Researcher: How does a binder grip a surface where greasy side chains lie among acidic ones? It has to shield the first kind from water without stranding the charges of the second. That is the problem for this nanobody, whose target is a PqqD family protein from Paracoccaceae.

The target sequence is: MSKNKFEVPSESIVHEEFDGDLVILNLETGQYFGLNLTASLIWNALMQGASADSLASINGISSTLQSFITRLVDLGLVVETTSPGTQPDPVLKKSLEDASAAPDLEIYDDLSDLILADPIHDVDNAEGWPKMPGQS

The starting nanobody is: QVQLQESGGGLVQPGGSLRLSCTASESISGLLFMGWYRQISGKERELVARIFMVAPRIDYSDSVKGRFTITRDNTKNTVYLQMNSLKRGDTAVYYCNAAELRNFRFEEIWGQGTQVTVSS

Computed backbone of the complex, before any changes:
Amino acid sequence: MSKNKFEVPSESIVHEEFDGDLVILNLETGQYFGLNLTASLIWNALMQGASADSLASINGISSTLQSFITRLVDLGLVVETTSPGTQPDPVLKKSLEDASAAPDLEIYDDLSDLILADPIHDVDNAEGWPKMPGQS
Amino acid sequence: QVQLQESGGGLVQPGGSLRLSCTASESISGLLFMGWYRQISGKERELVARIFMVAPRIDYSDSVKGRFTITRDNTKNTVYLQMNSLKRGDTAVYYCNAAELRNFRFEEIWGQGTQVTVSS
């Protein structure tokens, strides 16, 4: 298990809560990903800087955590950094200990027609794009 | 469902300016984006500008880039389109547009439209 932090690979990968559900969006491809509760808690832990090995001892996810993180990497949603990770926030750790389902996500792609029509939507070409607060 | 109300259209001379407003009936923080399309008579609707709520991204069509500026005010649930250096070719009905997620499907929301006429 990695001892390092994970991060999103670009400003195009964002996450938001919609109707109480955590959704990850790739604004470059128009794919989005609906996460179940356990997956949402793991994602939040990773975004706070938790390492995979710090999460691996948590009952209920120890057998599925690595395959889920590998899936996030394969989908282009996170990359491993070289920076050391941390322990999860204690409240988040407790929520993961209480979770009963394996982490899972569903993939949707019906956003692409709404957002991919105009070439000026590329963030890396826009002057004056501020860095979003809270992204590292 | 969120409802959108446009205002600020009107008649203006070439080279003039107008500011359009679009107010959502609910908080805009739950939306993916808000923005503006226009329909020039005899043509299909085309994107003018779109501001994302979930990322620091703004899309402009090439035809308005550098002349139009979209901004938002989350406290008023309102998005503005500042239109400067208006040309006769900007004459159109301007529609406010938004996208929201319901049951893991994005649905578009449209306003009723406001007429902008650029004529001397």
């Amino acid at each position: 298990m990695s001892k390092n932090k994970f991060e999103v690979p670009s400003e195009s990968i964002v996450h938001e809560e919609f109707d109480g559900d955590l959704v990850i969006l790739n604004l470059e491809t128009g794919q989005y990903f609906g996460l179940n509760l356990t997956a949402s808690l793991i994602w939040n832990a990773l975004m706070q800087g938790a390492s995979a090995d710090s999460l691996a001892s948590i009952n209920g996810i120890s057998s599925t955590l690595q395959s889920f993180i590998t899936r996030l990497v394969d989908l282009g949603l996170v990359v491993e950094t070289t920076s050391p990770g941390t322990q999860p926030d204690p409240v988040l750790k407790k929520s993961l200990e209480d979770a009963s389902a394996a982490p899972d996500l569903e993939i949707y792609d019906d956003l692409s027609d709404l957002i991919l029509a105009d070439p000026i939507h590329d963030v890396d070409n826009a002057e004056g794009w501020p860095k979003m607060p809270g992204q590292s | 469902q969120v409802q959108l109300q446009e205002s600020g259209g009107g008649l203006v001379q070439p080279g003039g300016s107008l500011r359009l407003s679009c107010t959502a009936s609910e908080s805009i923080s739950g939306l993916l984006f808000m923005g503006w399309y226009r329909q020039i008579s005899g043509k299909e609707r085309e994107l003018v500008a779109r501001i994302f709520m979930v990322a620091p991204r703004i899309d402009y069509s090439d035809s308005v880039k550098g002349r139009f500026t979209i901004t938002r005010d989350n406290t008023k649930n309102t998005v503005y389109l500042q239109m400067n250096s208006l040309k006769r070719g900007d004459t159109a009905v301007y529609y406010c547009n938004a996208a929201e997620l319901r049951n893991f499907r994005f649905e578009e929301i449209w306003g009723q439209g406001t007429q902008v006429t650029v004529s001397s």

Modeller: Every structure here is predicted, and every statement about binding is inferred from those predictions, with nothing measured. Positions are counted sequentially along each chain, without an antibody numbering scheme. Each mutant is compared with the working design, meaning the best one so far.

Researcher: What does F to G at position 52, in CDR2, do?

Modeller: The mutant ranks lower. The phenyl ring rests against target L27 and I115, and with glycine the model cannot place the nanobody with confidence. Removing the side chain probably empties a hydrophobic contact and may also loosen the loop.

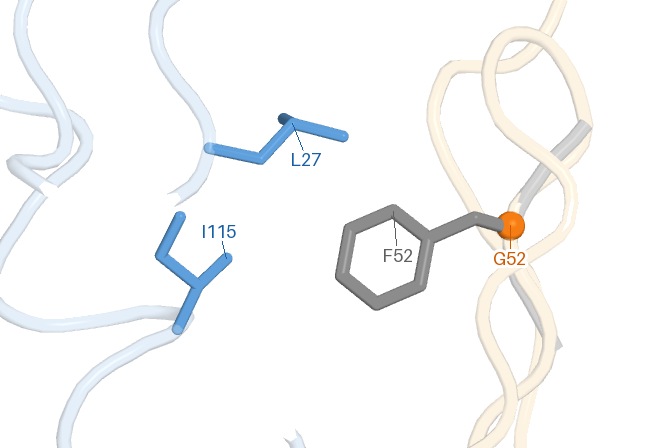
F to G at position 52 is overlaid on the earlier pose, with the old side chain gray, the new residue orange, and target L27 and I115 blue. Dashes in these pictures mark polar contacts in a single prediction; the description keeps to bonds found in a majority of the models.

Researcher: And A to G at position 55, in CDR2, with E to G at position 108, in CDR3?

Modeller: Predicted binding is far weaker. Binder A55 grazes target V14 and L27, while binder E108 lies against target L114. No reliable pose emerges for the mutant. Lost packing or floppier loops could be responsible, and the two mutations cannot be separated.

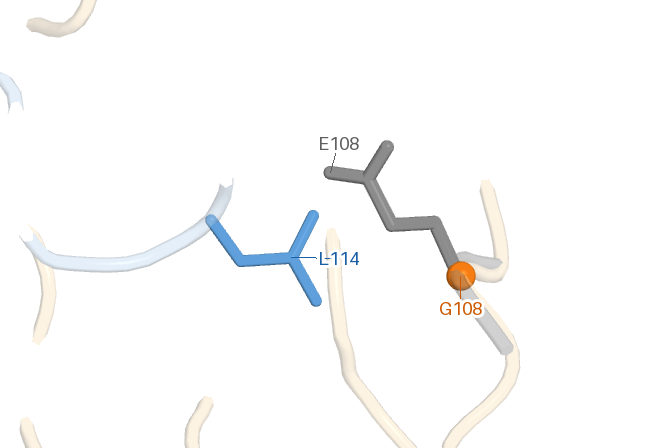
E to G at position 108 is overlaid on the earlier pose beside target L114.

Researcher: What about F to M at position 52, with L to Q at position 101 in CDR3?

Modeller: That mutant ranks far lower, and its pose is uncertain. Binder L101 normally meets the rings of target F18 and Y32, where a polar amide may be costly to bury. Methionine also replaces the ring facing target L27 and I115, so either mutation could contribute.

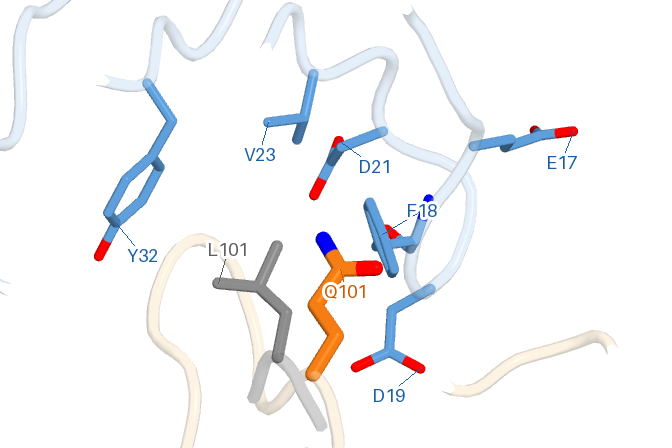
L to Q at position 101 is overlaid on the earlier pose near target F18, V23 and Y32.

Researcher: Take R to K at position 57 and D to L at position 59, both in CDR2.

Modeller: Together they are predicted to be deleterious. Binder R57 hydrogen-bonds to the backbone of target L27, whereas lysine keeps the charge but finds no lasting partner. Position 59 has no stable contact before or after. The pose moves and binder F52 loses target I115, which may add to the cost.

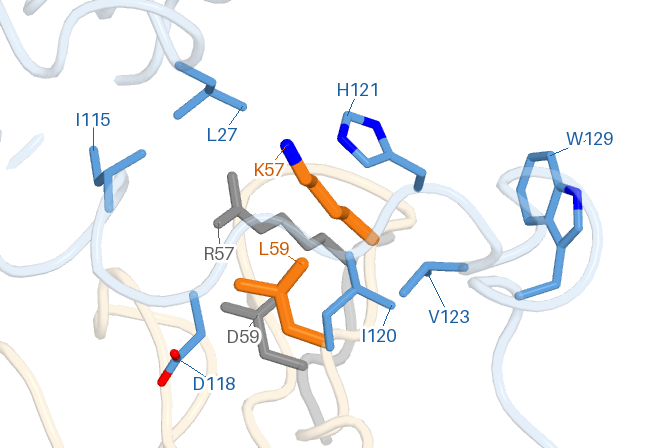
R to K at position 57 and D to L at position 59 appear with target residues including L27 and I115.

Researcher: How does L to F at position 32, in CDR1, fare?

Modeller: It ranks about the same, so leucine stays. The ring keeps the contact with target L111 and adds L25 and L27, while binder L101 reaches target V23 in a shifted pose. More hydrophobic contact does not automatically improve the prediction.

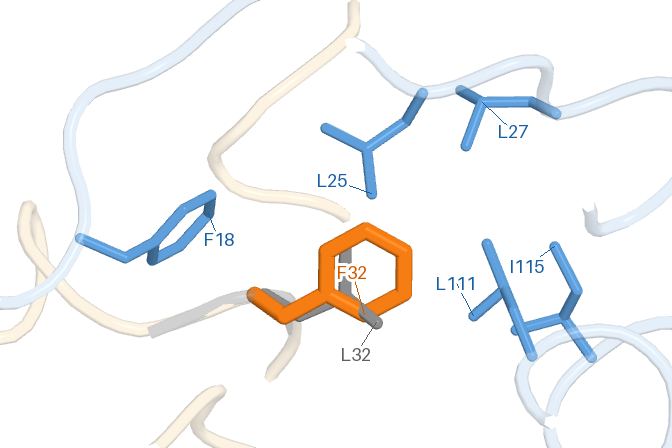
L to F at position 32 appears in the new pose, old binder overlaid, near target L25, L27 and L111.

Researcher: What of A to E at position 55 with R to T at position 57?

Modeller: By the model, this mutant is less likely to bind. Glutamate leans more fully on target V14 and L27 than alanine does, but threonine loses the bond to the target L27 backbone. As the pose shifts, binder R45 meets target W129 and binder R50 meets target I115, apparently without compensating.

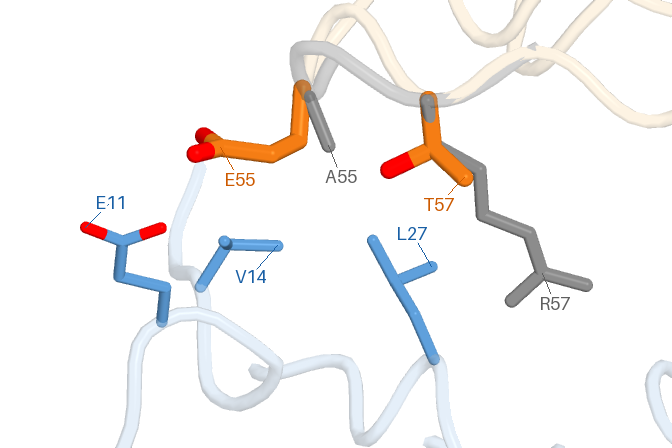
A to E at position 55 and R to T at position 57 appear near target E11, V14 and L27, with the old binder overlaid on the new pose.

Researcher: And R to M at position 57, alone?

Modeller: It is predicted to be neutral, and arginine stays. The pose adjusts, and methionine trades the backbone hydrogen bond for packing against the same target residue, L27. That particular bond therefore seems replaceable.

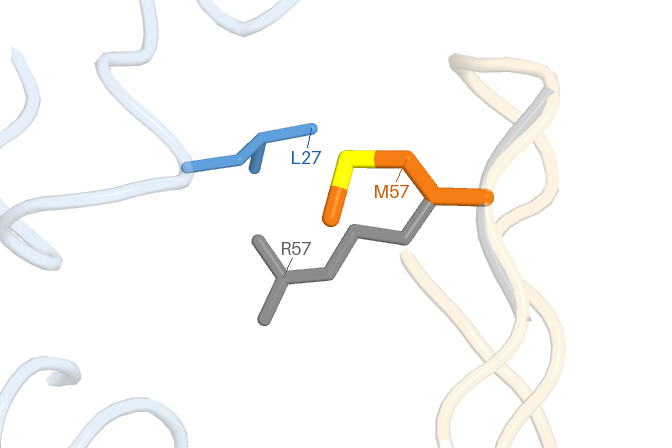
R to M at position 57 appears beside target L27, with the old binder overlaid on the new pose.

Researcher: What follows from V to Y at position 54, in CDR2?

Modeller: Much weaker predicted binding. Valine fits against target V14 and E16, on a strand, and tyrosine leaves the model without a convincing arrangement. The likely reading is that this spot has room for a small branched side chain but not a large ring.

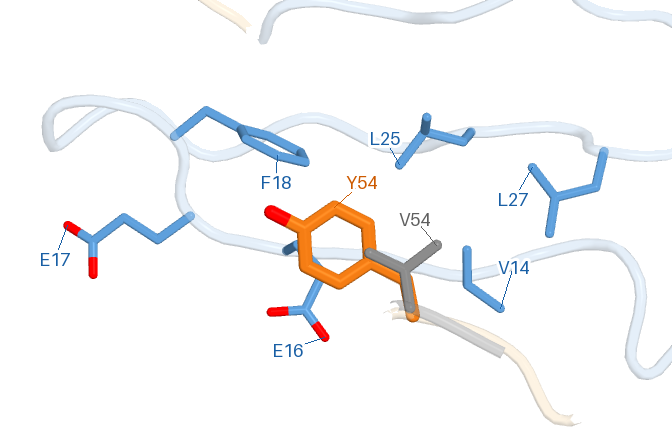
V to Y at position 54 is overlaid on the earlier pose near target V14, E16 and F18.

Researcher: How about F to W at position 104, in CDR3?

Modeller: The ranking is essentially unchanged, so phenylalanine remains. Both residues contact target D21 and Y108 and make a backbone hydrogen bond to target Y32. Tryptophan also covers target V23 and G34, and the shifted pose brings binder R45 and W110 against target M132. The larger ring seems tolerated without being rewarded.

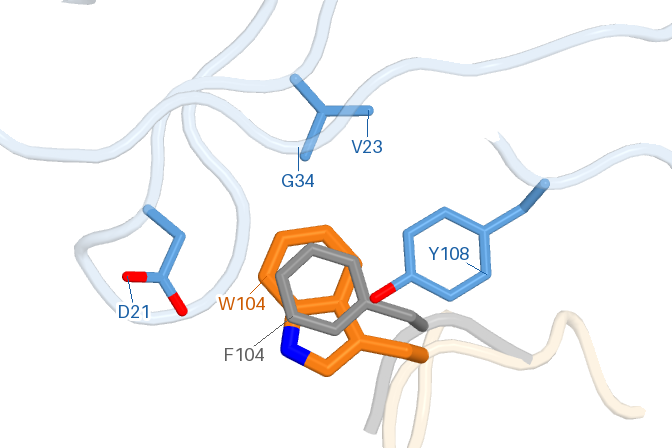
F to W at position 104 appears in the new pose, old binder overlaid, with target D21, V23, G34 and Y108.

Researcher: And L to I at position 101?

Modeller: This mutant ranks higher and becomes the working design. Isoleucine retains target F18 and Y32 and adds V23, so branching nearer the backbone may suit this hydrophobic strand surface. The pose shifts too: binder F106 gains a backbone hydrogen bond to target Y32 but leaves target L25. Binder F33 loses target I115, and binder R50 loses its bond to the target L114 backbone, so the gain may reflect the whole rearrangement.

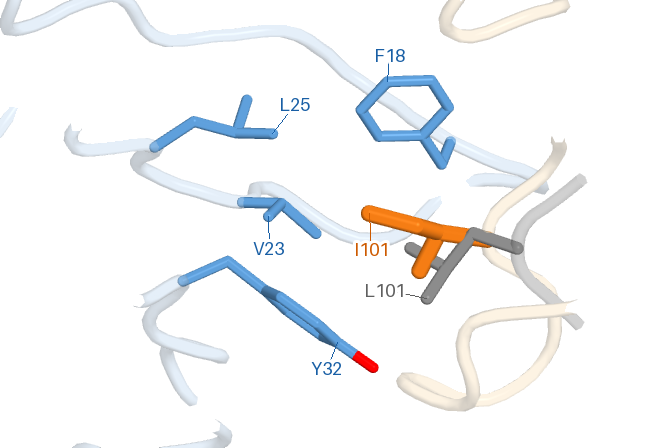
L to I at position 101 is shown with target F18, V23, L25 and Y32.

Researcher: What does A to I at position 55 do?

Modeller: It is predicted to be strongly deleterious. Alanine only brushes target V14 and L27, yet isoleucine yields no trustworthy pose. Its branched bulk may crowd the interface or strain the loop. A light contact need not mean space waiting to be filled.

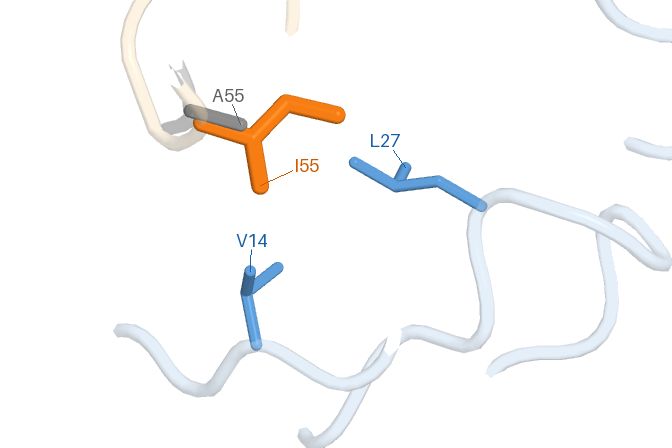
A to I at position 55 is overlaid on the earlier pose beside target V14 and L27.

Researcher: Consider F to Y at position 33, in CDR1.

Modeller: Predicted binding is about the same, and the mutation is not kept. In the working design, phenylalanine sits against target L114, whereas tyrosine only skims target L111, L114 and I115. The shifted pose may offset this, bringing binder Y37 to target W129 and binder R45 to target M132.

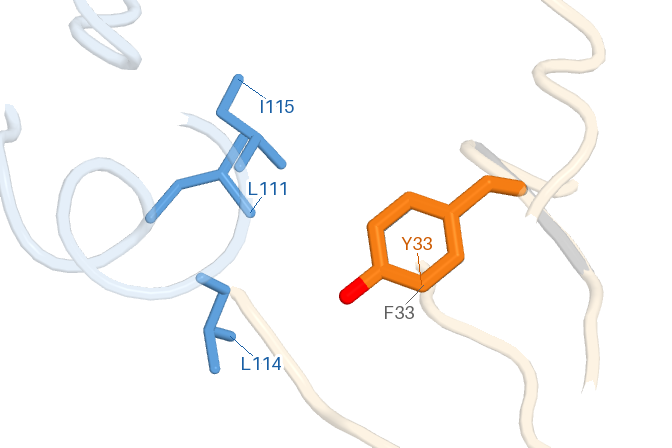
F to Y at position 33 appears in the new pose, old binder overlaid, with target L111, L114 and I115.

Researcher: What about I to Y at position 58, in CDR2, with F to G at position 104?

Modeller: The pair ranks far lower, with no dependable pose. Binder I58 has only a glancing contact with target H121, but binder F104 now spans target D21, V23, G34 and Y108. Losing that ring is a plausible cause, although the tyrosine's share is unknown.

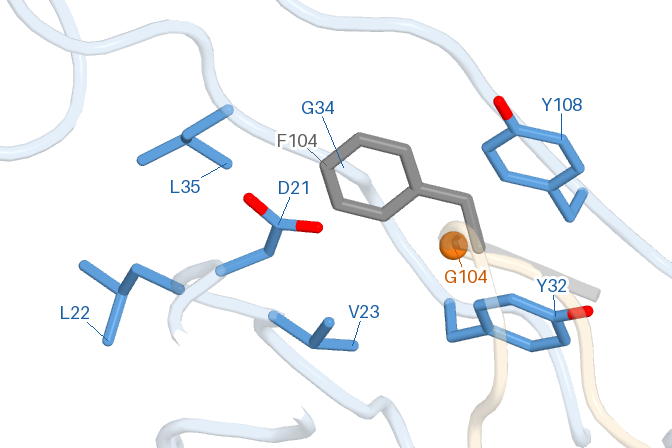
F to G at position 104 is overlaid on the earlier pose near target D21, V23, Y32, G34 and Y108.

Researcher: And L to E at position 31, in CDR1?

Modeller: The model makes this mutant far less likely to bind. The pose moves, but either residue only just reaches target F18, so the contacts do not explain the drop. Adding negative charge near an acidic target is one possible reason.

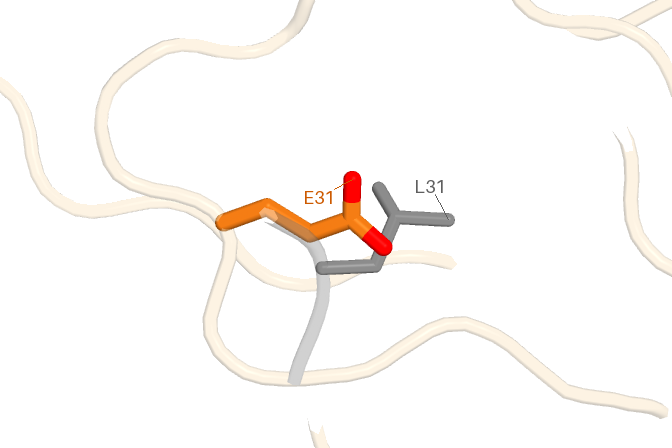
L to E at position 31 is shown with no target residue close enough to draw.

Researcher: How does R to Y at position 57 compare?

Modeller: It ranks level with the working design, which keeps arginine. In an altered pose, tyrosine hydrogen-bonds to target E11 and S12 and lies against target L27 and M132. Arginine, methionine and tyrosine all engage target L27, unlike lysine and threonine. That contact may be what counts, though the latter two come with other mutations.

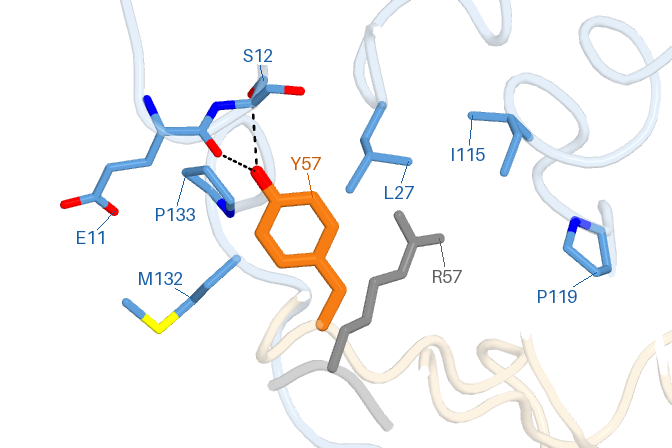
R to Y at position 57 is shown with target residues including E11, S12, L27 and M132.

Researcher: What happens with E to R at position 100, in CDR3?

Modeller: Predicted binding is stronger, and R100 joins I101 in the working design. The pose shifts, but neither residue holds a steady contact with the target, so contacts offer no explanation. Reversing the charge may improve long-range attraction to the acidic surface, or change how the loop sits.

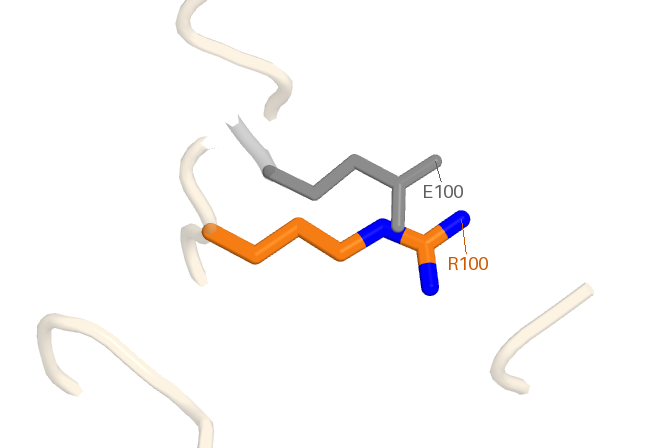
E to R at position 100 is shown with no target residue near enough to include.

Researcher: And F to A at position 104?

Modeller: The mutant ranks lower. Phenylalanine's broad packing and its backbone bond to target Y32 give way to faint contacts with target D21, Y32 and Y108. As the nanobody resettles, its L32 exchanges target L111 for F18, and its F33 regains target I115. This single mutation supports the idea that the ring itself matters.

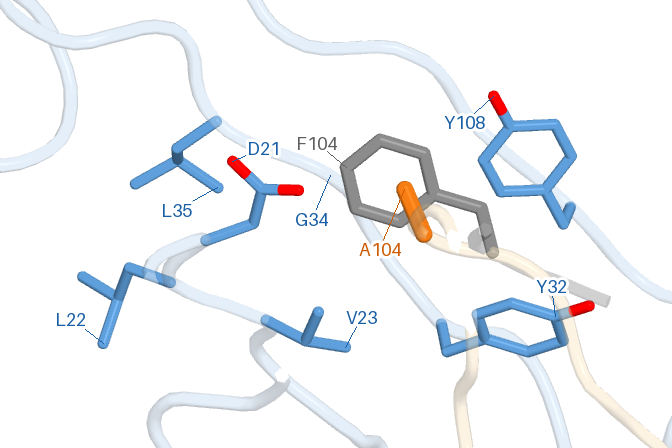
F to A at position 104 is shown near target D21, V23, Y32, G34 and Y108.

Researcher: What about F to L at position 33, with F to M at position 106 in CDR3?

Modeller: The pair is predicted to be beneficial, and both are kept. Leucine preserves the contact with target L114. Methionine keeps target L111 and L114 and the backbone bond to target Y32, gives up packing against that tyrosine, and adds both packing and a backbone bond with target D110. Binder V54 also picks up target V14. Slimmer side chains may fit better here, but neither mutation can take the credit alone.

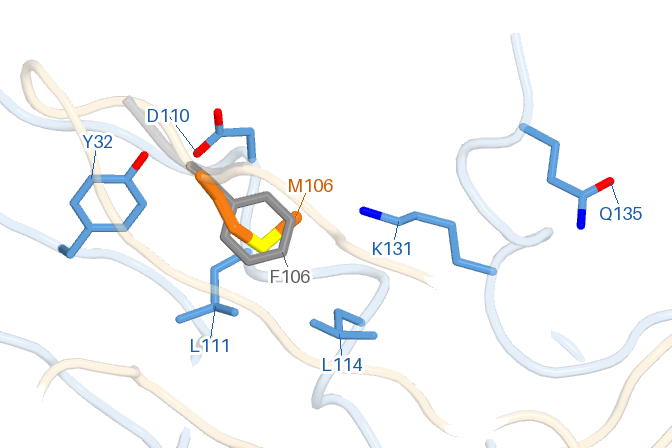
F to M at position 106 is shown near target Y32, D110, L111 and L114.

Researcher: Which design is best overall?

Modeller: That one, which ranks far higher than the start and has a confidently predicted interface. It carries F to L at position 33, E to R at position 100, L to I at position 101 and F to M at position 106.

Its sequence is: QVQLQESGGGLVQPGGSLRLSCTASESISGLLLMGWYRQISGKERELVARIFMVAPRIDYSDSVKGRFTITRDNTKNTVYLQMNSLKRGDTAVYYCNAARIRNFRMEEIWGQGTQVTVSS

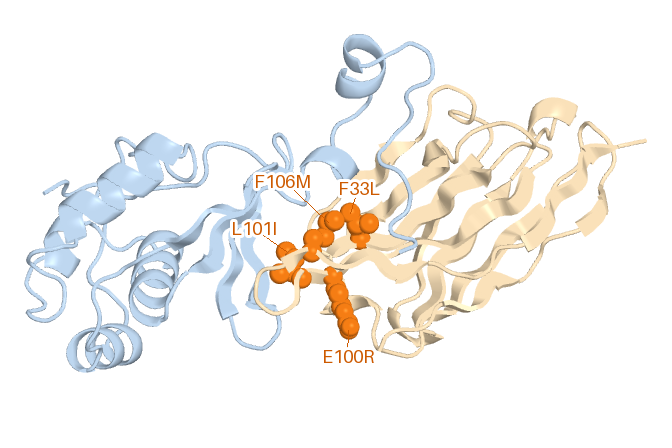
The whole final complex shows the target in pale blue and the binder in pale orange, with side chains that differ from the start as orange spheres.

Researcher: So what does this target want from a binder?

Modeller: The predictions favor well-fitted hydrophobic side chains supported by backbone hydrogen bonds. In CDR3, that means isoleucine at 101 against target F18, V23 and Y32, an aromatic ring at 104 reaching target Y108, and methionine at 106, paired with leucine at 33 in CDR1, around target L114. Binder R105 adds a salt bridge to target D110, and arginine is preferred over glutamate at 100.

Elsewhere on the binder, they favor leucine or phenylalanine at 32, phenylalanine at 52 across target L27 and I115, compact valine and alanine at 54 and 55, and a residue at 57 that reaches target L27. They argue against stripping the rings from 52 or 104, adding bulk at 54 or 55, placing glutamate at 31 and, less certainly, making 101 polar.